The target is a DUF2794 domain-containing protein from Maricaulis: MQSLSPFAKRKPDPVMWNRRELDAILRVYGRFVAQGEWKDYAIDGLRTEAVFSIFRRASEVPMFTVVKTPADTNRQGQYKVIAMSGQILKRGNDLTQVMKVFEKKKFQVID

Our starting binder is a nanobody, numbered sequentially along its chain: QVQLVESGGGLVQAGGSLRLSCAASGRTSSLLTMGWFRQAQGKEREFVATIFLDVDATYYTNSVKGRFTISRDDATNTVYLQMNSLKPEDTAIYYCAAQRFGGNQRMGKAESYAYWGQGTQVTVSS

This is the structural model for those sequences.
């Protein structure tokens, strides 16, 4: 809730996660936290994308990132999950479906 | 727009227990997490525990894991920190803190917490 003067608005507003999107991420995140697999998070709003970063250890580089890029909605989809290697693990316009990448067996015991 | 009020601090013998409460009021629907930091005399404020308000996900710093339990009561917008097996090293001012929905957040970074209580003293004697 911000009232901006025309003179104060020199940069576009960042892309942010809305509540429904964060809820979808956190339902998955919460399970892995409860299992002790994921140790930290970061949430960032950037000029072209919103990022949820998932860390195995505090202060390390993220093990995974969940990214929303609204400009990609009419292309390969605005949501994606990226591994530390840079590999896109899953992409689409339905965040709940994209997050199901973490339901595969290989993520149930990752250390 | 959110006020946090801690209670439950006090003096306790080593091995004892205390339960801290943090009541949130105001625009509490804007909150992502509530949790606890602590600051011992002469030391930096450090992360203790946090809970996500939309899901049952909790985190603890290593030194309290297994001894402290964070929980919440949705009906009263209150978060609790149950502290068992207390040690003299747990002596500190305990601060309730909350991260807002939206913006940039990191779990252990105090600067990412938008709201803070005034603190409650916990003293653990030998």
């Amino acid at each position: 809730m911000q009232s901006l003067s025309p003179f104060a608005k020199r940069k576009p507003d960042p892309v942010m996660w809305n509540r429904r999107e964060l809820d979808a991420i956190l339902r998955v995140y919460g399970r892995f936290v409860a299992q002790g697999e994921w140790k930290d998070y970061a949430i960032d709003g950037l000029r072209t994308e919103a990022v949820f970063s998932i860390f195995r250890r505090a202060s390390e580089v993220p093990m995974f990132t969940v990214v929303k890029t609204p400009a990609d909605t009419n292309r390969q989809g605005q949501y994606k999950v990226i591994a530390m290697s840079g590999q896109i693990l899953k992409r689409g316009n339905d965040l709940t479906q994209v997050m199901k990448v973490f339901e595969k067996k290989k993520f149930q015991v990752i250390d | 727009q959110v006020q946090l009020v801690e209670s439950g601090g006090g003096l306790v013998q080593a091995g004892g227990s205390l339960r801290l409460s943090c009541a949130a009021s105001g625009r509490t629907s804007s909150l992502l997490t509530m949790g606890w930091f602590r600051q011992a005399q002469g030391k930096e404020r450090e992360f203790v525990a946090t809970i996500f308000l939309d899901v049952d996900a909790t985190y603890y710093t290593n030194s309290v894991k297994g001894r402290f339990t964070i929980s919440r009561d949705d009906a009263t917008n209150t978060v609790y920190l149950q502290m068992n097996s207390l040690k003299p090293e747990d002596t500190a001012i305990y601060y309730c803190a909350a991260q807002r929905f939206g913006g940039n957040q990191r779990m252990g970074k105090a600067e990412s917490y938008a709201y803070w209580g005034q603190g409650t003293q916990v003293t653990v004697s030998s």

Every structure and binding effect we discuss is computed rather than measured.

We begin with A57V+N104D. The binder's Ala57, in CDR2, only grazes target Gly30, while Asn104, in CDR3, hydrogen-bonds to the backbone of target Gly45. The predicted effect on binding is neutral, so the starting design remains the running best. Val57 rests against Gly30, and Asp104 keeps the hydrogen bond but brings a negative charge near target Asp44. Better packing and repulsion may cancel.

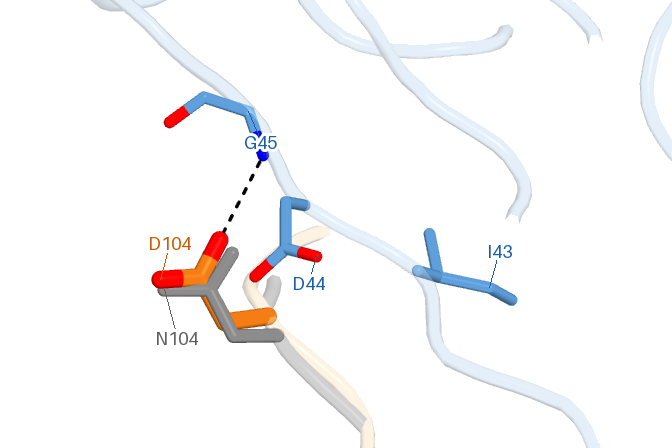
N104D beside target Ile43, Asp44 and Gly45, with the old side chain in gray, the new one in orange and target residues in blue. Throughout, dashed lines are the polar contacts of just the one model drawn; the discussion ignores those that don't recur across predictions.

Next comes G103E+N104K. Binder Gly103 lightly brushes target Met16 and Ile43, and Asn104 has its bond to Gly45. Once the pair is introduced, the modelled interaction weakens. The binder cannot be placed reliably, so we have no new contacts to inspect and cannot separate the two mutations.

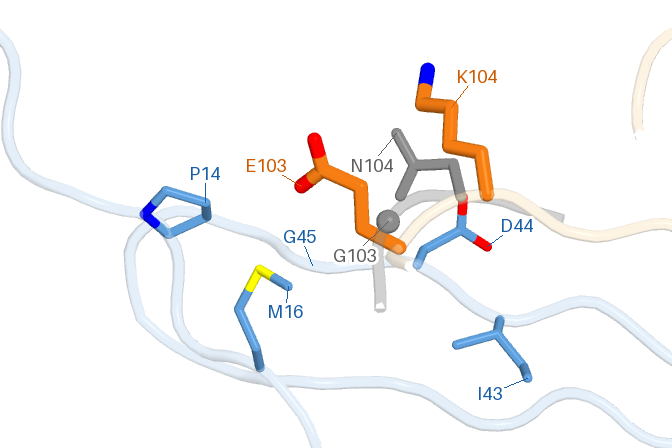
G103E+N104K with target Met16, Ile43, Asp44 and Gly45.

Now consider R106V. This CDR3 arginine forms a salt bridge with target Asp40 and lies against target Ala42 and Phe55. R106V is expected to weaken binding. Valine hardly reaches Asp40, Tyr41 and Ala42 on the target's strand, which suggests that losing both charge and length is costly.

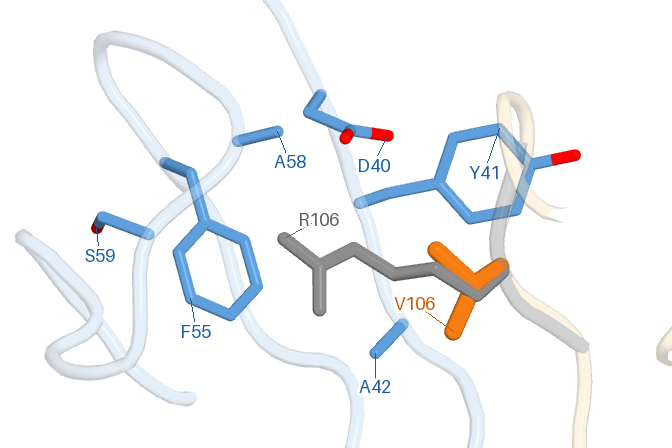
R106V with target Asp40, Tyr41, Ala42 and Phe55.

L31F+V55N changes Leu31 in CDR1, which has no stable target contact, and Val55 in CDR2, which sits against Leu26 on a target helix. Against the running best, predicted binding is far weaker. No dependable bound arrangement emerges. A polar asparagine may suit that leucine poorly, but the bulkier Phe31 could also be responsible.

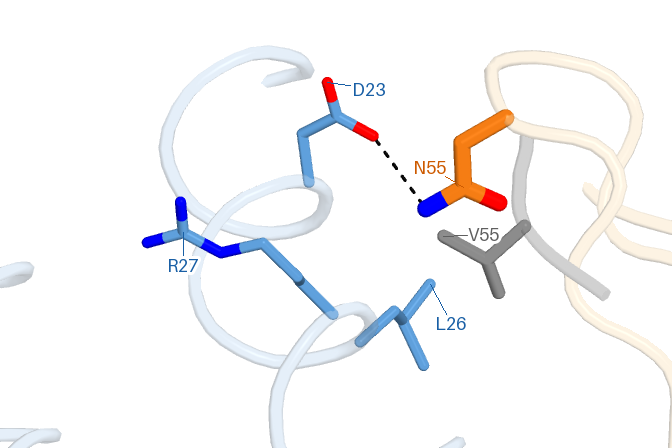
V55N with target Asp23, Leu26 and Arg27.

Y59T replaces a CDR2 tyrosine that hydrogen-bonds to target Tyr29 and packs against it, as well as Val33, Lys39 and Asp40. If Y59T is introduced, binding is predicted to improve, and we carry it forward as the running best. Thr59 only skims Tyr29, Val33 and Lys39, so the contacts do not explain the gain. Perhaps the large ring crowds this part of the interface.

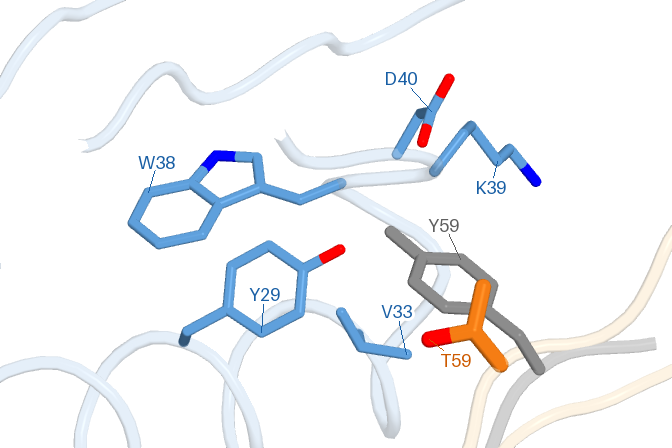
Y59T with target Tyr29, Val33, Lys39 and Asp40.

On that design we try G108K+K109R, in CDR3. Gly108 just reaches target Asp40, and Lys109 has no lasting partner. With the pair in place, computed binding falls. Lys108 packs against Asp40, Arg109 stays unengaged, and binder Phe101 picks up target Asn18. However, binder Arg106 loses a hydrogen bond to the backbone of target Tyr41, which may outweigh those additions.

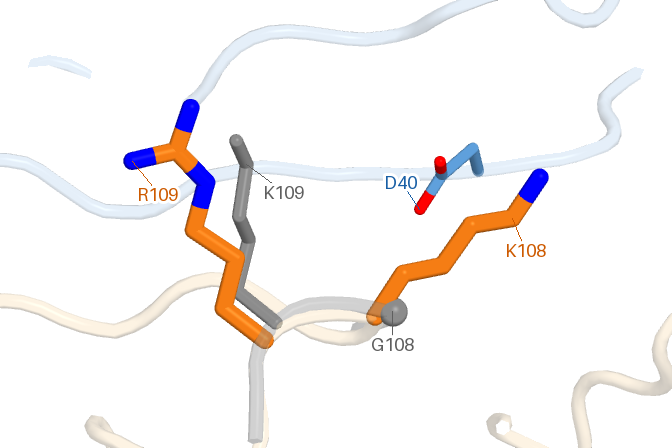
G108K+K109R with target Asp40.

V55L+N104D alters the valine resting on target Leu26 and the asparagine bonded to target Gly45. The predicted effect on binding is negative. Leu55 adds target Arg27 to its contacts, but binder Asp54 stops packing against target Asp23. Asp104 again keeps its bond while sitting near the like-charged Asp44. Either disturbance could contribute.

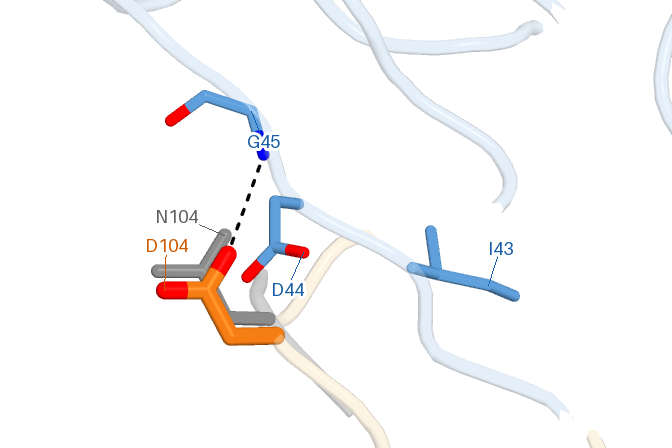
N104D with target Ile43, Asp44 and Gly45.

In N104Y+M107L, the same asparagine changes along with a CDR3 methionine that lies on target Asp40 and Tyr41. Once both are introduced, the modelled interaction weakens sharply. Tyr104 trades the Gly45 bond for packing against Asp44, while Leu107 keeps methionine's partners. Binder Phe52 also loses target Tyr29, and framework Lys65 moves away from target Lys39. This suggests a wider shift, which we cannot assign to either mutation.

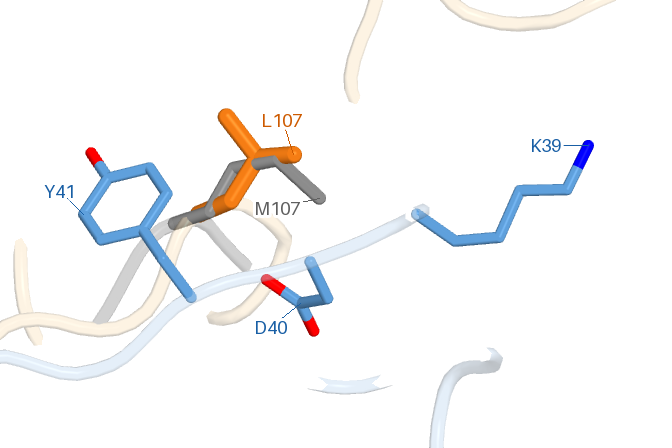
M107L with target Lys39, Asp40 and Tyr41.

What about V55L alone, lengthening the side chain that meets target Leu26? It is expected to weaken binding. Leucine again touches both Leu26 and Arg27, and binder Asp54 again loses its packing against target Asp23. In this setting, the extra bulk seems to unsettle its neighbour.

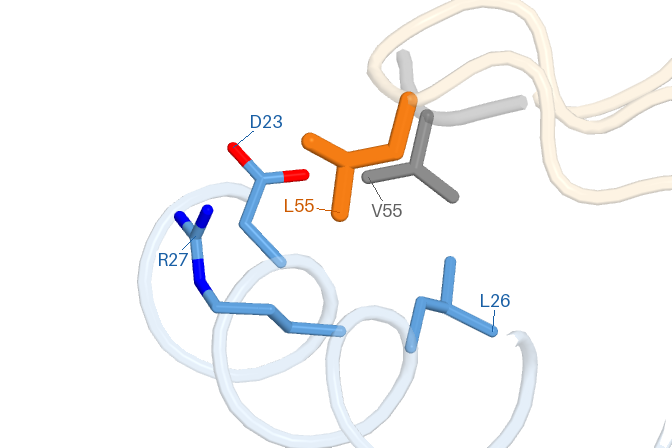
V55L with target Asp23, Leu26 and Arg27.

We turn to Q105F. Gln105, in CDR3, packs against target Ile43, and their backbones share a hydrogen bond. Compared with the running best, predicted binding is weaker. Phe105 preserves both contacts, and binder Val55, Phe101 and Arg106 gain packing against target Asp23, Asn18 and Asp40, respectively. Binder Phe52 loses target Tyr29, but the contacts offer no clear explanation.

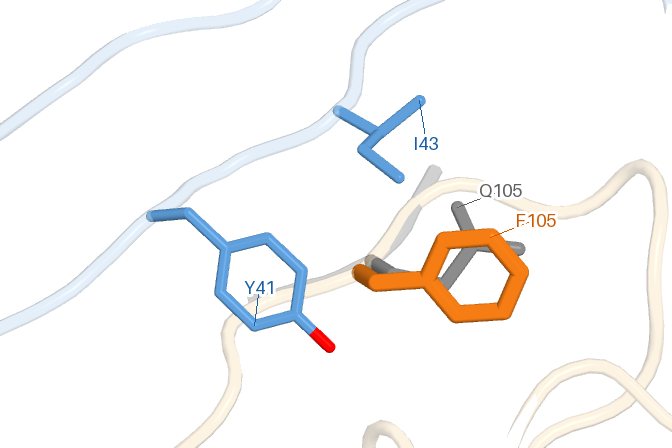
Q105F with target Tyr41 and Ile43.

F101V replaces a CDR3 ring that leans on Arg19 and Leu22 in the target's helix. If F101V is introduced, binding is predicted to weaken. Valine makes only glancing contact with those two and Trp17. It is probably too short to cover the leucine and the hydrocarbon stretch of the arginine.

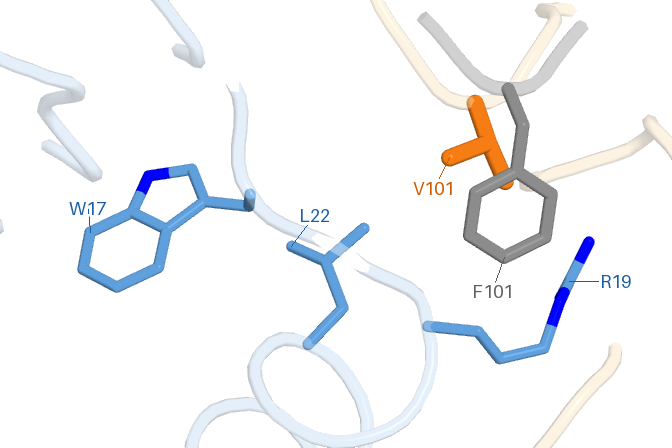
F101V with target Trp17, Arg19 and Leu22.

R106I brings us back to the arginine, which now has its Asp40 salt bridge, its Tyr41 backbone bond and its packing against target Ala42 and Phe55. With R106I in place, computed binding falls. Isoleucine merely brushes Tyr41 and Ala42. Like valine, it apparently cannot replace a long side chain with a charged tip.

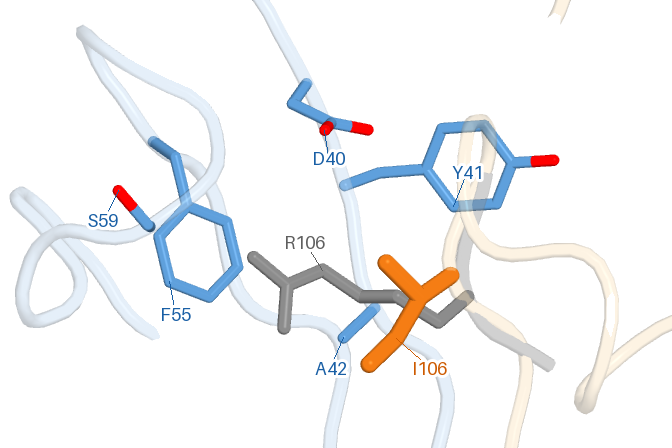
R106I with target Asp40, Tyr41, Ala42 and Phe55.

Over in CDR2 we have F52S+A57E. Phe52 nestles against target Leu26, Tyr29 and Tyr41, while Ala57 grazes Gly30. The predicted effect on binding is strongly negative, and the binder's placement becomes uncertain. Removing the ring from a hydrophobic patch is a plausible cause, although the new charge at 57 may contribute.

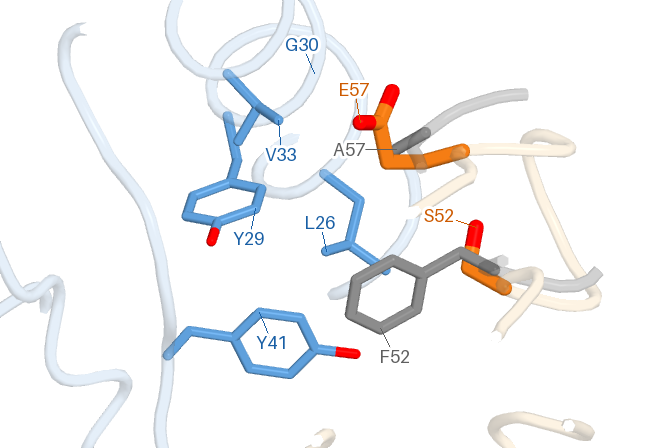
F52S+A57E with target Leu26, Tyr29, Gly30 and Tyr41.

V55L+Y113F changes the valine on target Leu26 and a CDR3 tyrosine with no persistent target contact. Once they are introduced, the modelled interaction weakens greatly. Leu55 reaches Arg27 as before, Asp54 loses its Asp23 packing, and binder Phe101 gains target Asn18. Phe113 remains unengaged. Since the drop exceeds that of V55L alone, the tyrosine's hydroxyl may help support the binder's own loop.

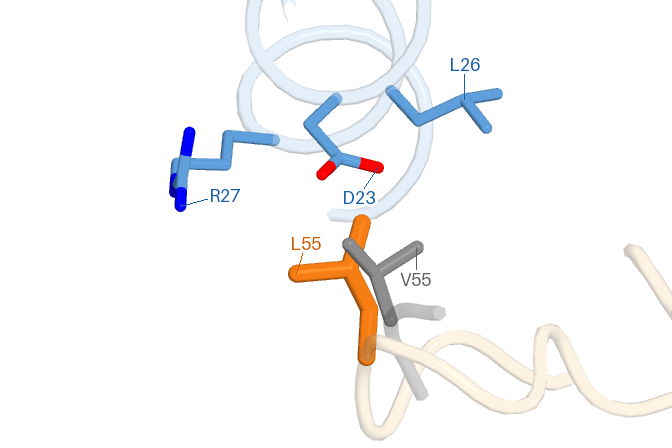
V55L beside target Asp23, Leu26 and Arg27.

D54E+N104Q lengthens two side chains by one carbon each. Asp54 packs against target Arg19 and Asp23, forming a salt bridge with the arginine, and Asn104 bonds to target Gly45. The pair is expected to weaken binding. Glu54 keeps the bridge and stays near Asp23's negative charge, but loses the packing. Gln104 lies against Asp44 without the Gly45 bond. Length may matter at either site.

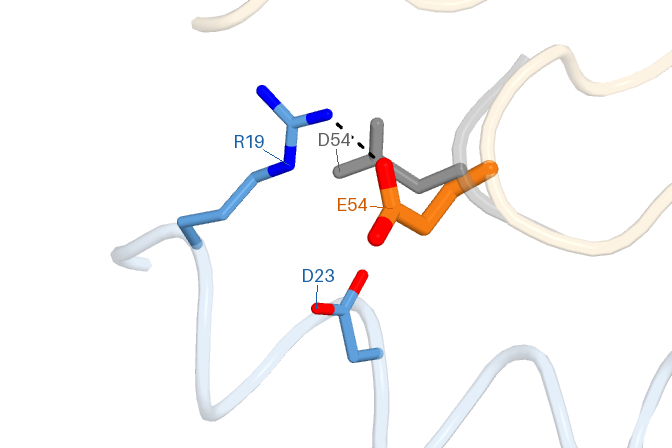
D54E with target Arg19 and Asp23.

T50M+R106F changes a CDR2 threonine with no regular target partner, and the arginine that engages target Asp40, Tyr41, Ala42 and Phe55. Against the running best, predicted binding is far weaker. Met50 scarcely meets Tyr41. Phe106 retains the packing but neither polar interaction, suggesting that packing alone is insufficient, though Met50 may share the blame.

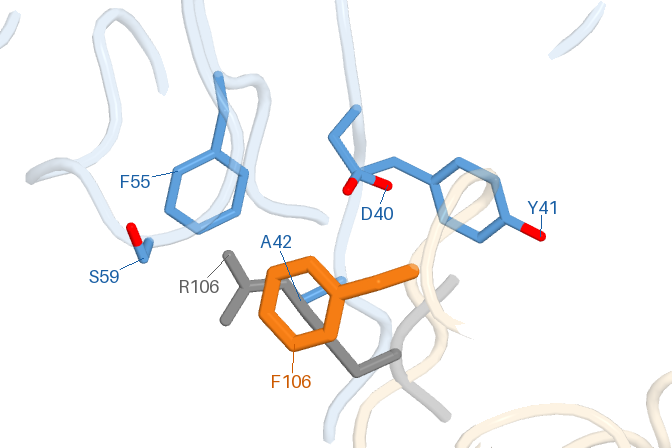
R106F with target Asp40, Tyr41, Ala42 and Phe55.

Now take Q105F+G108K. Gln105 holds target Ile43 through packing and a backbone bond, and Gly108 lightly touches target Asp40. If both are introduced, binding is predicted to improve, and they join Y59T in the running best. Phe105 keeps the Ile43 contacts and adds target Tyr41. Lys108 packs against Asp40 and hydrogen-bonds to the backbone of target Lys39.

Meanwhile, binder Arg106 moves its salt bridge from Asp40 to Asp44 and bonds to the Ile43 backbone. Binder Phe52 loses Tyr29, and binder Gln99 loses its hydrogen bond to Tyr41. Because Q105F alone fares worse on the same background, Lys108 makes the difference here, perhaps by helping the loop settle around the ring.

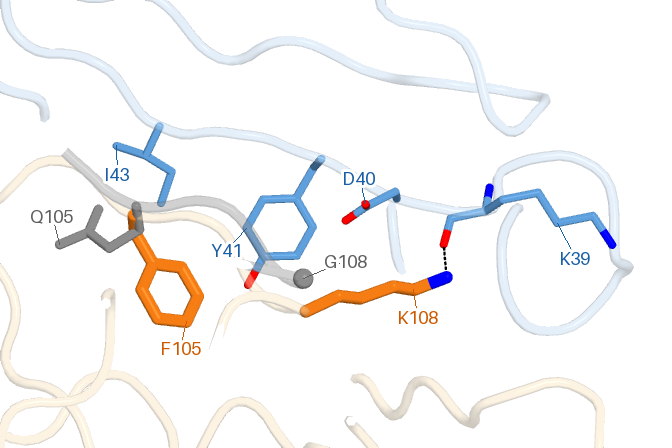
Q105F+G108K with target Lys39, Asp40, Tyr41 and Ile43.

From there we try V55L+G103D. Val55 now rests against target Asp23 and Leu26, and Gly103 skims target Met16 and Ile43. With the pair in place, computed binding rises, and both mutations are kept. Leu55 covers Leu26 and Arg27, while Asp103 only grazes Ile43. The backbone of binder Leu31 gains a bond to target Arg19, and Phe101 gains Asn18. Arg106 packs against Asp40, giving up its links to Ile43 and Asp44, and Phe52 loses Tyr41. Leucine's better showing could reflect Asp103, the remodelled CDR3, or both.

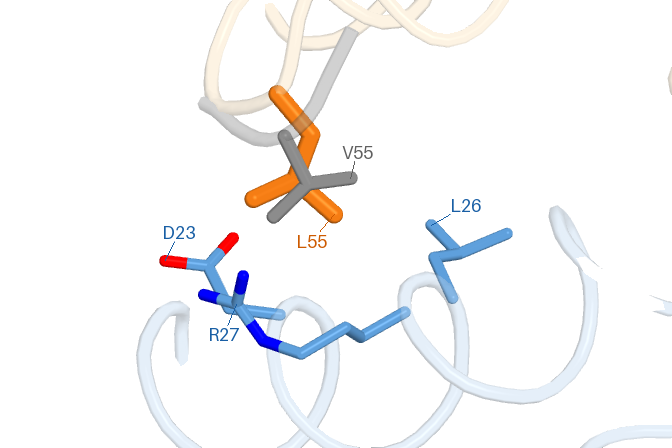
V55L with target Asp23, Leu26 and Arg27.

K109R swaps a CDR3 lysine that still has no stable target contact. The predicted effect on binding is neutral, and the running best stands. Arg109 forms a salt bridge with target Glu60, but the cost of shedding water and immobilizing a flexible side chain may offset the attraction.

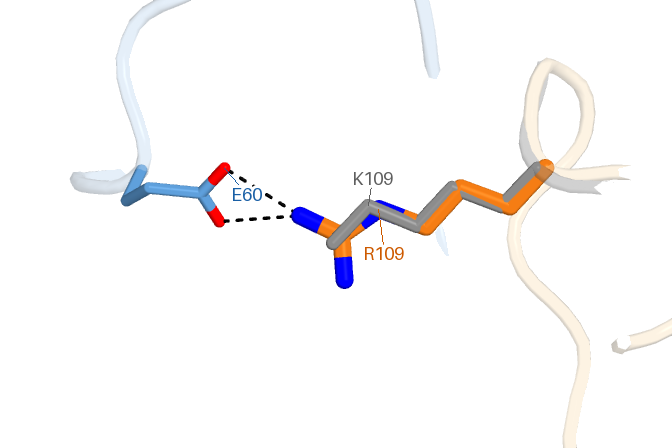
K109R with target Glu60.

The best design overall carries V55L+Y59T+G103D+Q105F+G108K. It is predicted to bind far better than the start, with a confidently modelled interface, and here is its sequence: QVQLVESGGGLVQAGGSLRLSCAASGRTSSLLTMGWFRQAQGKEREFVATIFLDLDATTYTNSVKGRFTISRDDATNTVYLQMNSLKPEDTAIYYCAAQRFGDNFRMKKAESYAYWGQGTQVTVSS

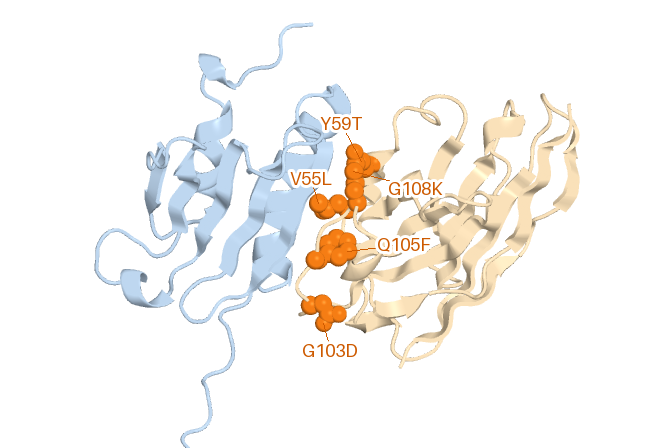
The whole final complex, with the target in pale blue, the binder in pale orange and the side chains that differ from the start as orange spheres.

So what does this target want? Along its strand from Lys39 to Gly45, the predictions favor a CDR3 that pairs backbones through binder positions 105 and 107. They favor a long, positive Arg106 near target Asp40, a short hydrogen-bonding residue at 104, and Phe105 accompanied by Lys108. Against the target's helix, they favor aromatic rings at binder positions 52 and 101, Asp54 paired with target Arg19, and a small threonine at 59. Position 55 appears to suit a hydrophobic side chain, with leucine favored only alongside Asp103 and the remodelled loop.

They argue against shrinking those rings, making 106 hydrophobic, enlarging 104 or removing the hydroxyl of Tyr113, although several of these warnings rest on paired mutations. They also favor judging mutations in combination, since an added contact alone does not ensure better predicted binding.